# Substitutions in a minibinder against a PDZ domain-containing protein

The target was a PDZ domain-containing protein from Planctomycetales, possibly a single domain of it.

Target sequence: MTLDLDEGWKRQGDLSWRVSSWNLRKMTTGGLVLETADPARRRAARIDPDATALVVAYVGQYGEHAAGKEAGFLKDDLIVAFDGRKDLRSESELFAYALEERRPGERVSVTVLRDGREIELTLPMQR

Starting minibinder sequence: SIEDMTPQELLIRIYILGDRIMDIDYGADKAGEEPSDEVKDLLKSKAATTKRLNEVLDRKEAEENQ

Backbone model:
């Protein structure tokens, strides 16, 4: 793929190239893809409908997108708290929170349910 | 050609290649398939683009220190 950019395009306020889903995942989740848990999964885990319940659908494998793998996340982990927040209902809400409230270089605590047990893991906020 | 790109263009290309790599690898994982050889080619392209960016930045730094 060849990139062809006009010098003035960025000045117009179009920042979409910098906020791709994979770049946001690199910056916030260490390369994890998160999906909102369906109602059956929430009930089995006894999680309120409005509370954070984000399933790790994929764990990134390459470069800075492998930070979640290195932190110990596994596919099918259920995130129930991110940086103490239990009210982030989607991947997008988690992105917005992390970008607004944390800076690159900070580390955040993440609580997951795995095999019926709570496990605390740590993610780096990355540039 | 990456030889004619500005540092900004090289950086954007690095991000776009990273996106494509991760899209392909995630798609293969969802389908229960092995990643294609395309991922390997894109990783090489990303590495070459990164090397070029570093070369351009090193030259600019050297020129500023004249």
């Amino acid at each position: 793929m060849t990139l062809d950019l006009d010098e003035g395009w960025k000045r117009q306020g179009d920042l979409s190239w910098r906020v791709s889903s994979w770049n946001l995942r690199k910056m916030t989740t260490g390369g994890l893809v998160l999906e909102t848990a369906d109602p059956a999964r929430r009930r089995a885990a006894r999680i309120d409908p409005d509370a954070t319940a984000l399933v790790v659908a994929y764990v990134g494998q390459y470069g800075e997108h492998a930070a979640g793998k290195e932190a110990g996340f596994l596919k099918d982990d259920l995130i129930v708290a991110f940086d103490g927040r239990k009210d982030l209902r989607s991947e997008s809400e988690l992105f917005a929170y992390a970008l607004e409230e944390r800076r690159p270089g900070e580390r955040v605590s993440v609580t997951v349910l795995r095999d019926g047990r709570e496990i605390e893991l740590t993610l780096p906020m990355q540039r | 050609s990456i030889e004619d790109m500005t540092p900004q263009e090289l950086l954007i290309r690095i991000y776009i290649l990273g996106d494509r790599i991760m899209d392909i690898d995630y798609g293969a994982d969802k389908a229960g398939e092995e990643p294609s050889d395309e991922v390997k080619d894109l990783l090489k392209s990303k590495a070459a683009t990164t090397k070029r960016l570093n070369e351009v930045l090193d030259r600019k730094e050297a020129e500023e220190n004249q």

All structures and binding effects described here were computed, and none was measured.

## Mutant 1: P35L

For the P35L mutant, the predicted strength of binding shrank sharply. P35 sat in a binder loop and only grazed target Y62, and with leucine there the binder could not be placed reliably on the target. Proline restricts the backbone, so its value may have lain in shaping the loop. The starting design remained the parent sequence.

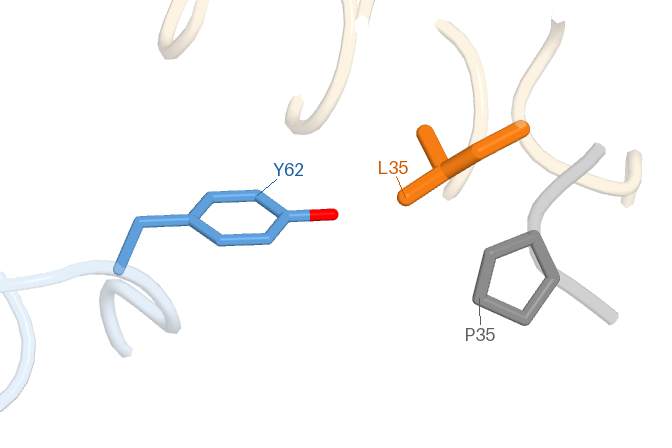
P35L beside target Y62, with the old side chain in gray, the new one in orange and the target residue in blue. In every panel, a dashed line is a polar contact in that particular model; only those that persist from model to model count as bonds in the text.

## Mutant 2: I12M

With I12M engineered in, the binder was modelled as a far looser partner. I12, on binder helix 1, had rested against target W17, whereas the mutant had no dependable binding mode. Methionine is also hydrophobic, but its flexible chain may have fitted the indole ring less well than branched isoleucine. I12 was kept.

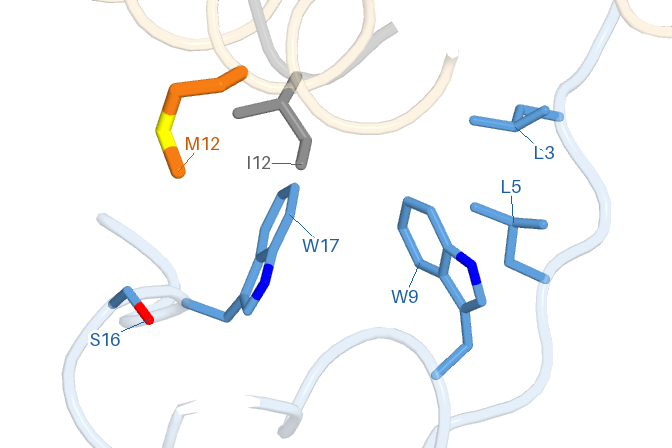
I12M with target L3, L5, W9, S16 and W17.

## Mutant 3: R13Y

R13Y vs. the parent sequence: weaker predicted binding. Binder R13, on helix 1, had no persistent contact with the target, yet tyrosine there left the arrangement of the complex uncertain. The substitution exchanged a flexible cation for a neutral ring, but the contacts did not explain the loss. It was dropped.

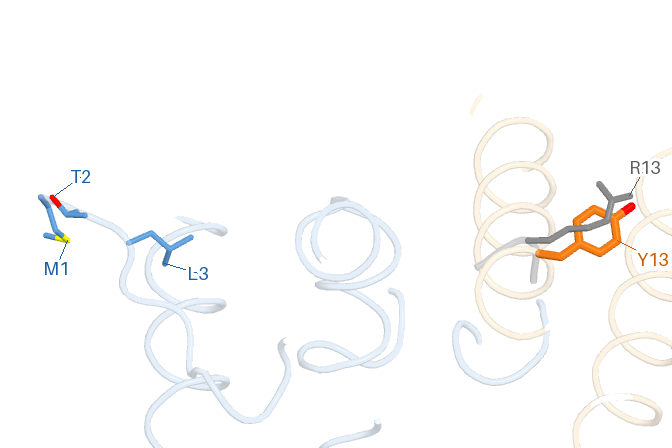
R13Y with target M1, T2 and L3.

## Mutant 4: I16F

As I read the prediction, I16F was a large loss for binding. I16 on binder helix 1 had no regular partner on the target, and the mutant gave no trustworthy complex. A rigid phenyl ring may have needed more room than was available, although no contact established this. The parent sequence was unchanged.

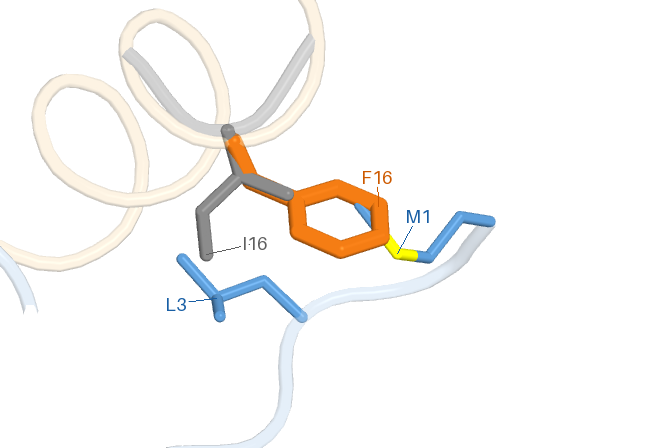
I16F laid onto the parent's pose, with target M1 and L3.

## Mutant 5: D19E

The D19E mutant was expected to bind much more weakly than the parent sequence. Binder D19, on helix 1, had formed a hydrogen bond to target S20, and with glutamate no clear docking emerged. The charge was conserved, which suggested that the extra methylene carried the carboxylate out of position. Aspartate stayed.

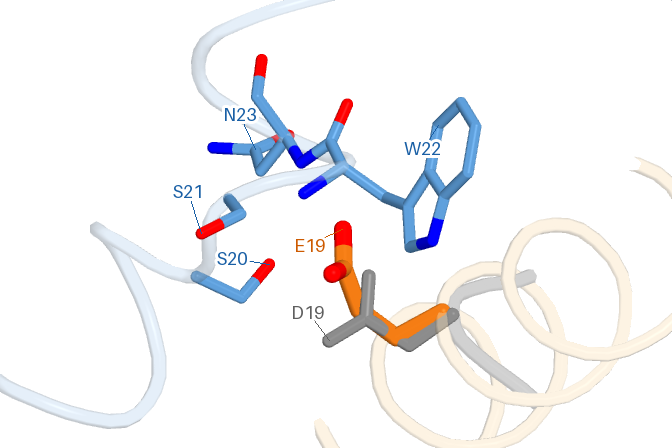
D19E laid onto the parent's pose, with target S20, S21, W22 and N23.

## Mutant 6: M22N

M22N: computed binding deteriorated severely versus the parent sequence. M22 on binder helix 1 had nestled among target W22, Y58, G60, Y62 and H65, while the asparagine mutant could not be positioned with any certainty. A short polar amide was probably a poor replacement for a pliable nonpolar chain in this largely aromatic pocket. The substitution was discarded.

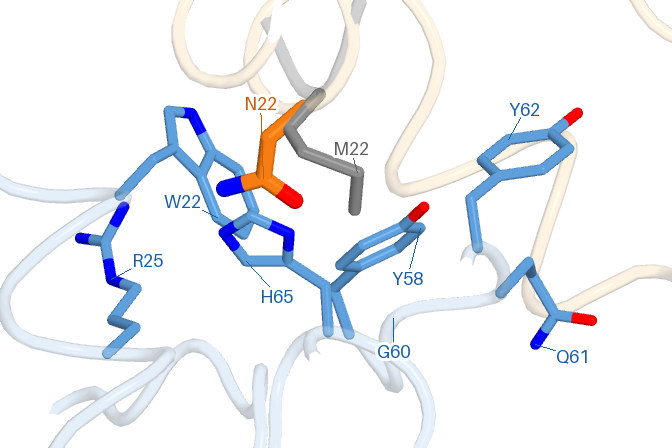
M22N laid onto the parent's pose, with target residues including W22, Y58, G60, Y62 and H65.

## Mutant 7: D19S

For D19S, modelled binding strength fell steeply. The hydrogen bond from binder D19 to target S20 had no identifiable replacement, as the mutant's placement was unreliable. Serine can form hydrogen bonds but is shorter and uncharged. Taken with D19E, this suggested a need for aspartate's particular reach, perhaps along with its charge. D19 was retained.

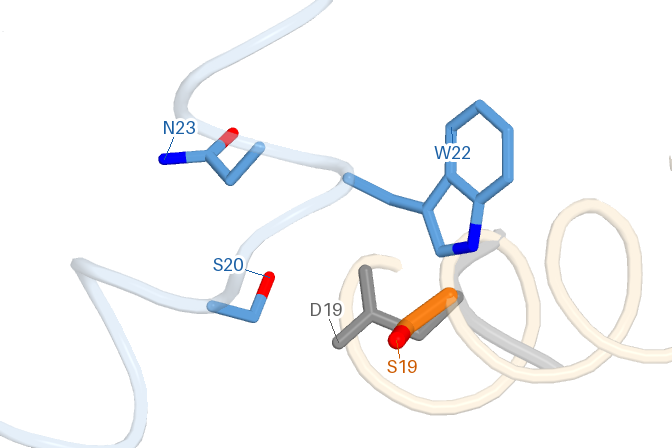
D19S laid onto the parent's pose, with target S20, W22 and N23.

## Mutant 8: M22Y

Introducing M22Y was predicted to give the target a much looser partner. Tyrosine might in principle stack with the target rings around binder M22, such as W22 and Y58, but no credible complex resulted. Since both a small amide and a large ring fared badly, the pocket appeared to favor methionine's combination of size, flexibility and nonpolar character. M22 stayed.

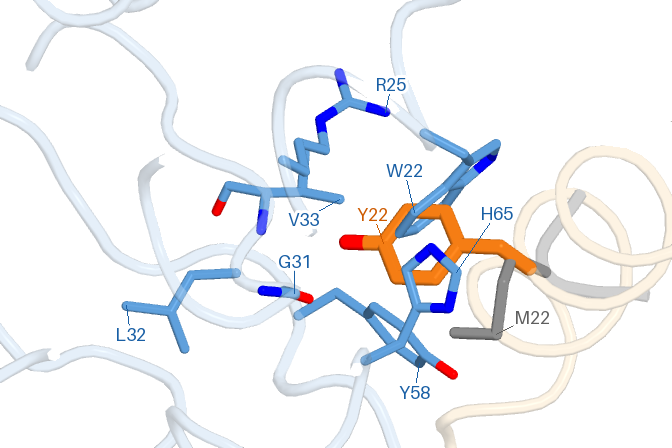
M22Y laid onto the parent's pose, with target residues including W22, V33, Y58 and H65.

## Mutant 9: R20I

R20I vs. the parent sequence: stronger predicted binding. Neither arginine nor isoleucine at this position of binder helix 1 made lasting contact with the target, so the contacts did not account for the gain. An indirect effect on the binder's own packing or charge was possible. R20I was carried forward into the parent sequence.

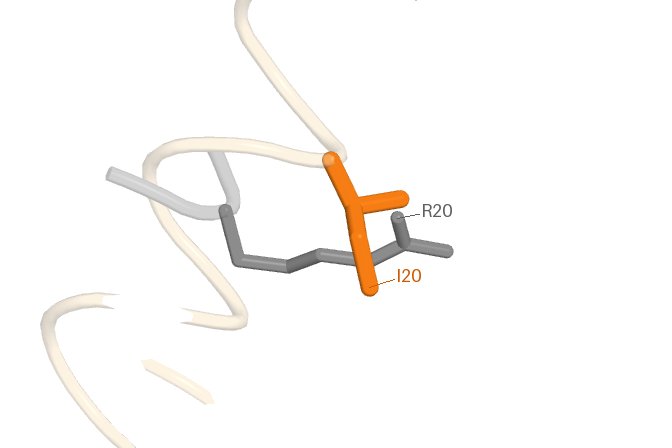
R20I, with no target residue near enough to be drawn.

## Mutant 10: V39F

I read V39F as a major loss for modelled binding. V39 on binder helix 2 had lain against target Y62, a ring also contacted by binder I21, M22, D25 and L43. With phenylalanine, the binding mode became uncertain, perhaps because the larger side chain crowded an already well-surrounded tyrosine. Valine was kept.

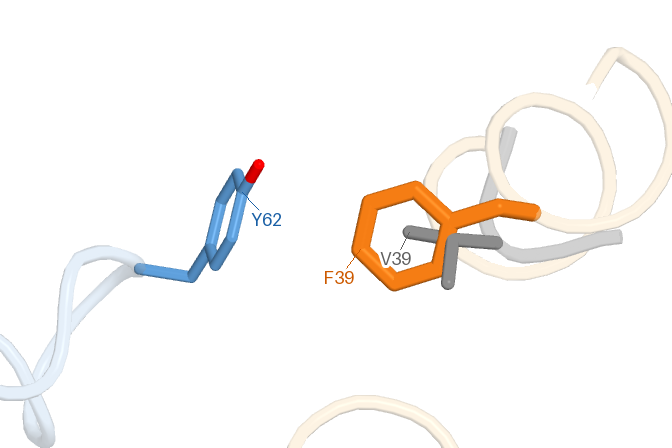
V39F beside target Y62.

## Mutant 11: D25E

The D25E mutant was expected to bind about on par with the parent sequence. Binder D25, on helix 1, had hydrogen-bonded to target Y58 and Y62 and leaned on Y62. Glutamate kept the bond to Y58, traded the one to Y62 for a bond to the backbone of target Q61, and lay against all three residues. Meanwhile binder I21 lost contact with target Y62. The gains and losses seemed to cancel, and D25E was not adopted.

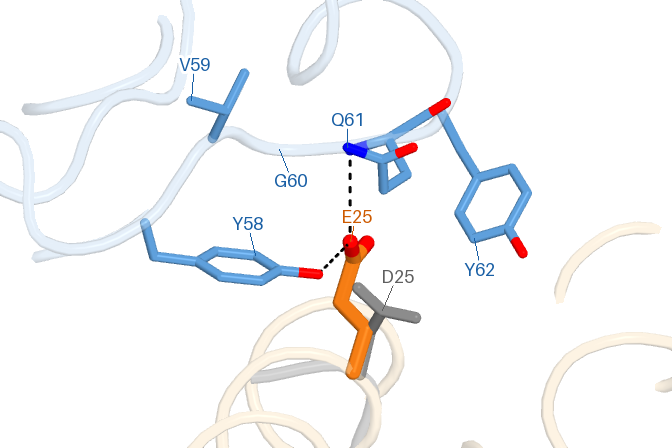
D25E with target Y58, V59, G60, Q61 and Y62.

## Mutant 12: Q8R

Q8R: predicted binding worsened greatly relative to the parent sequence. Q8, early in binder helix 1, had no sustained target contact in this parent, and the arginine mutant yielded no well-defined complex. The substitution added length and positive charge, but the contacts offered no reason why that mattered. It was set aside.

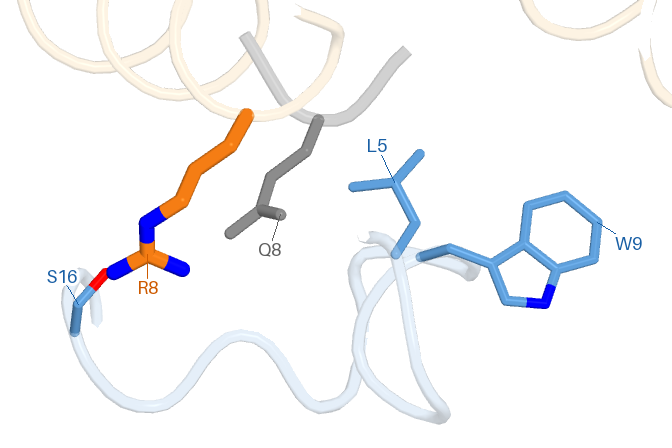
Q8R with target L5, W9 and S16.

## Mutant 13: P35L

For P35L, now made alongside R20I, computed binding strength dropped sharply. Where the binder's loop proline had only brushed target Y62, leucine pressed against it, and the binder shifted on the target. Closer local contact therefore did not mean a better complex. Both P35L results were consistent with a role for proline in holding the loop's shape, and it stayed.

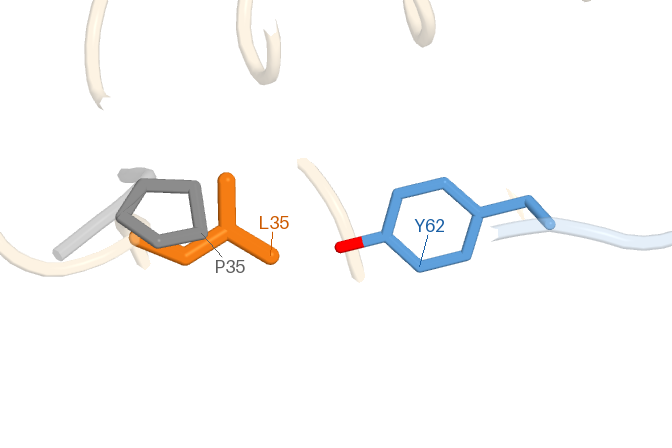
P35L beside target Y62, with the parent binder laid onto the new pose.

## Mutant 14: N54I

With N54I built in, the binder was predicted to be an essentially unchanged partner. N54 on binder helix 2 had made a glancing contact with target L3, and isoleucine made no consistent one. In this pose the position seemed to contribute little, whether polar or hydrophobic. The parent sequence kept asparagine.

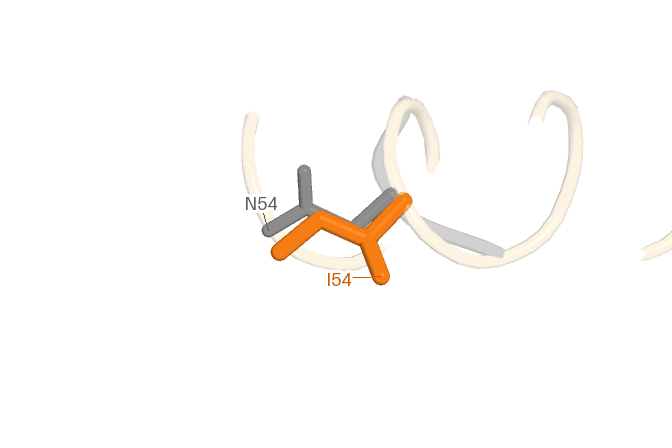
N54I, with the parent binder laid onto the new pose and no target residue near enough to be drawn.

## Mutant 15: D29Y

D29Y vs. the parent sequence: far weaker computed binding. Binder D29, on helix 1, had rested on target Y58 and formed a salt bridge with target K75. The mutant could not be docked convincingly. Neutral tyrosine could not preserve the ion pair, on which this parent may have depended. The substitution was not taken into this parent sequence.

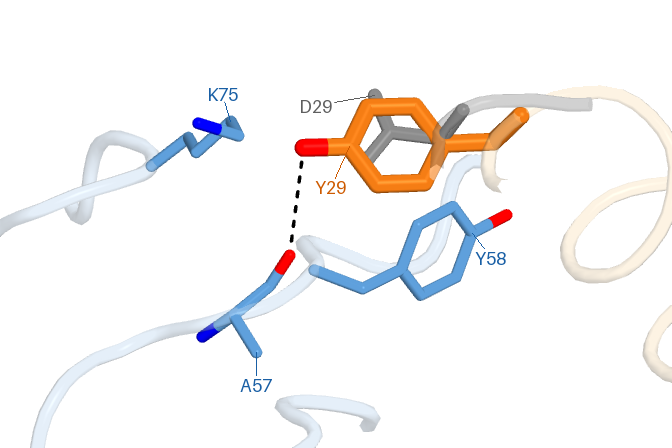
D29Y with target A57, Y58 and K75.

## Mutant 16: E61L

By my reading, E61L was a large gain for predicted binding. E61, late in binder helix 2, had no stable target contact, and leucine only skimmed target R127, but the binder as a whole shifted. Binder L11 now lay against target R127, while binder Y15 left target W17, met target M27 and hydrogen-bonded through its backbone to target N23. Target Y62 lost its contact with binder I21 and its hydrogen bond with binder D25.

Leucine's own contact seemed too slight to explain the result, so the benefit probably came from the rearranged interface. Why replacing an acid with a hydrophobic residue prompted the shift was unclear. E61L joined R20I in the parent sequence.

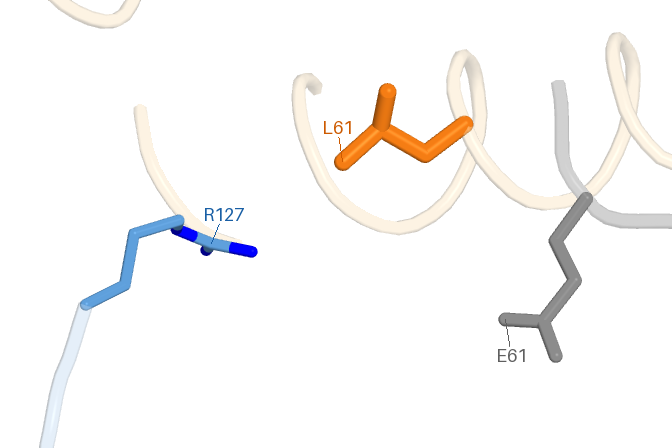
E61L beside target R127, with the parent binder laid onto the new pose.

## Mutant 17: D29Y

The D29Y mutant, now made with E61L present, was expected to bind more strongly than the parent sequence. Binder D29 had still contacted target Y58 and paired with target K75. Tyrosine gave up the salt bridge and lay against both residues, plausibly because its ring suited an aromatic neighbor and the aliphatic stretch of a lysine.

The same substitution had been strongly unfavorable in mutant 15, and the two parents differed only by E61L. The shifted interface may have relied less on the ion pair or accommodated the ring better. D29Y was carried forward.

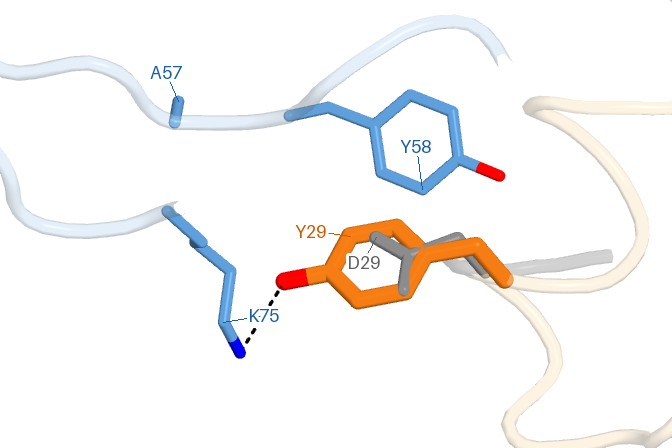
D29Y with target A57, Y58 and K75.

## Mutant 18: I14W

I14W: modelled binding deteriorated heavily versus the parent sequence. I14 on binder helix 1 had lightly touched target N23, K26 and E64, and tryptophan left the complex without a reliable geometry. The bulky indole may have been too large for this polar patch, or may have disturbed the binder's own helices. Isoleucine was retained.

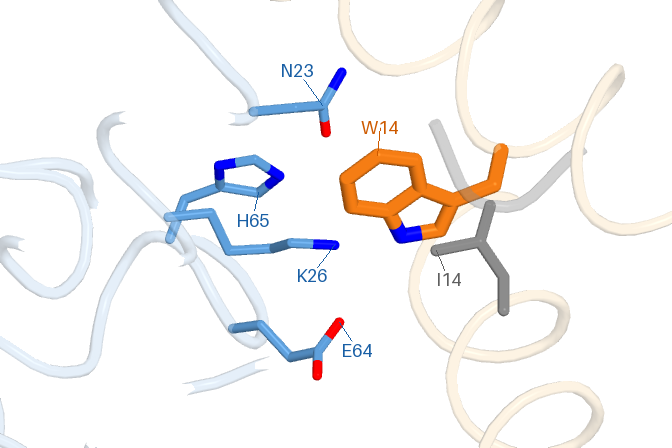
I14W laid onto the parent's pose, with target N23, K26, E64 and H65.

## Mutant 19: K44R

For the K44R mutant, the predicted strength of binding shrank. Both lysine and arginine at this position of binder helix 2 rested against target Y62, and both are cations, so the contacts did not explain the difference. The broader guanidinium group may have fitted less comfortably beside the ring. Lysine stayed.

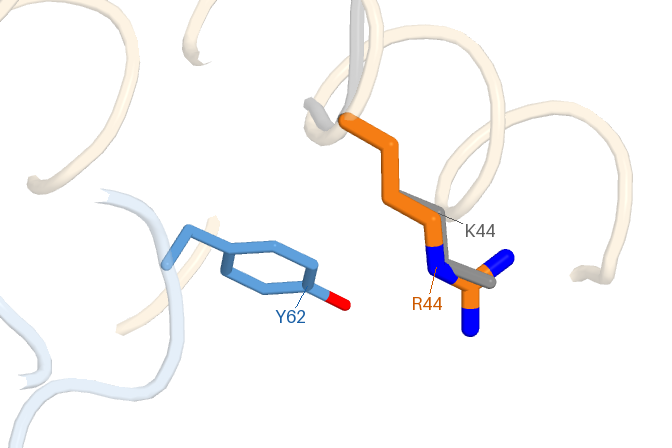
K44R beside target Y62.

## The resulting design

The best design overall was R20I+D29Y+E61L. It was predicted to bind far better than the starting design, and its interface was modelled with confidence.

Final sequence: SIEDMTPQELLIRIYILGDIIMDIDYGAYKAGEEPSDEVKDLLKSKAATTKRLNEVLDRKLAEENQ

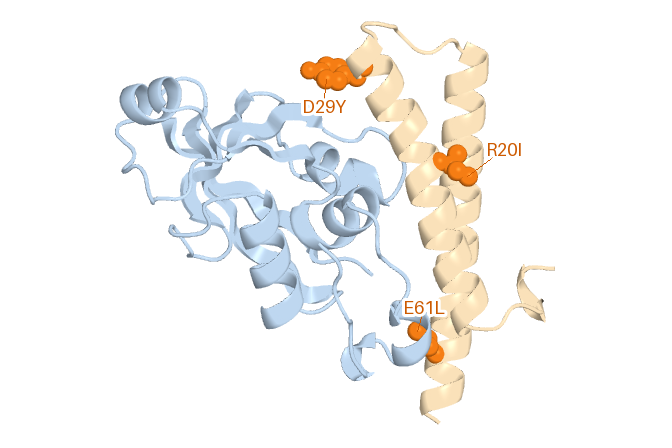
The whole final complex, with the target in pale blue, the binder in pale orange and the side chains of R20I+D29Y+E61L as orange spheres.

## What the predictions favored for this target

Binder helix 1 carried most of the interface. The predictions favored a flexible, nonpolar methionine at position 22, seated among target W22, Y58, G60 and H65, and aspartate at 19, hydrogen-bonded to target S20 and N23. Binder D23 bonded to target W22, and binder D25 to target Y58 and the Q61 backbone, with glutamate tolerated at 25 in an earlier parent. Aromatic binder residues lay on either side: Y15 against target N23 and M27, Y26 against target W22 and Y58, and Y29 against target Y58 and K75. Tyrosine at 29 was favored only once leucine occupied 61.

On helix 2, binder L43 and K44 lay against target Y62. Target R127 was met by binder L11 and L57 through nonpolar contact, N54 through a hydrogen bond and D58 through a salt bridge. Binder N54 also bonded to target E64, and binder Q8 to target D14, so two positions that had looked peripheral ended up in the interface. Isoleucine at binder position 20 and leucine at 61 were favored despite little or no direct contact.

The predictions disfavored the replacements tried for binder D19 and M22, leucine in place of the loop proline, and aromatic side chains at binder positions 13, 14, 16 and 39. They also went against Q8R and the conservative I12M and K44R. Preserving charge or hydrophobicity was often not enough, and a substitution's predicted value could reverse once the binder sat differently on the target.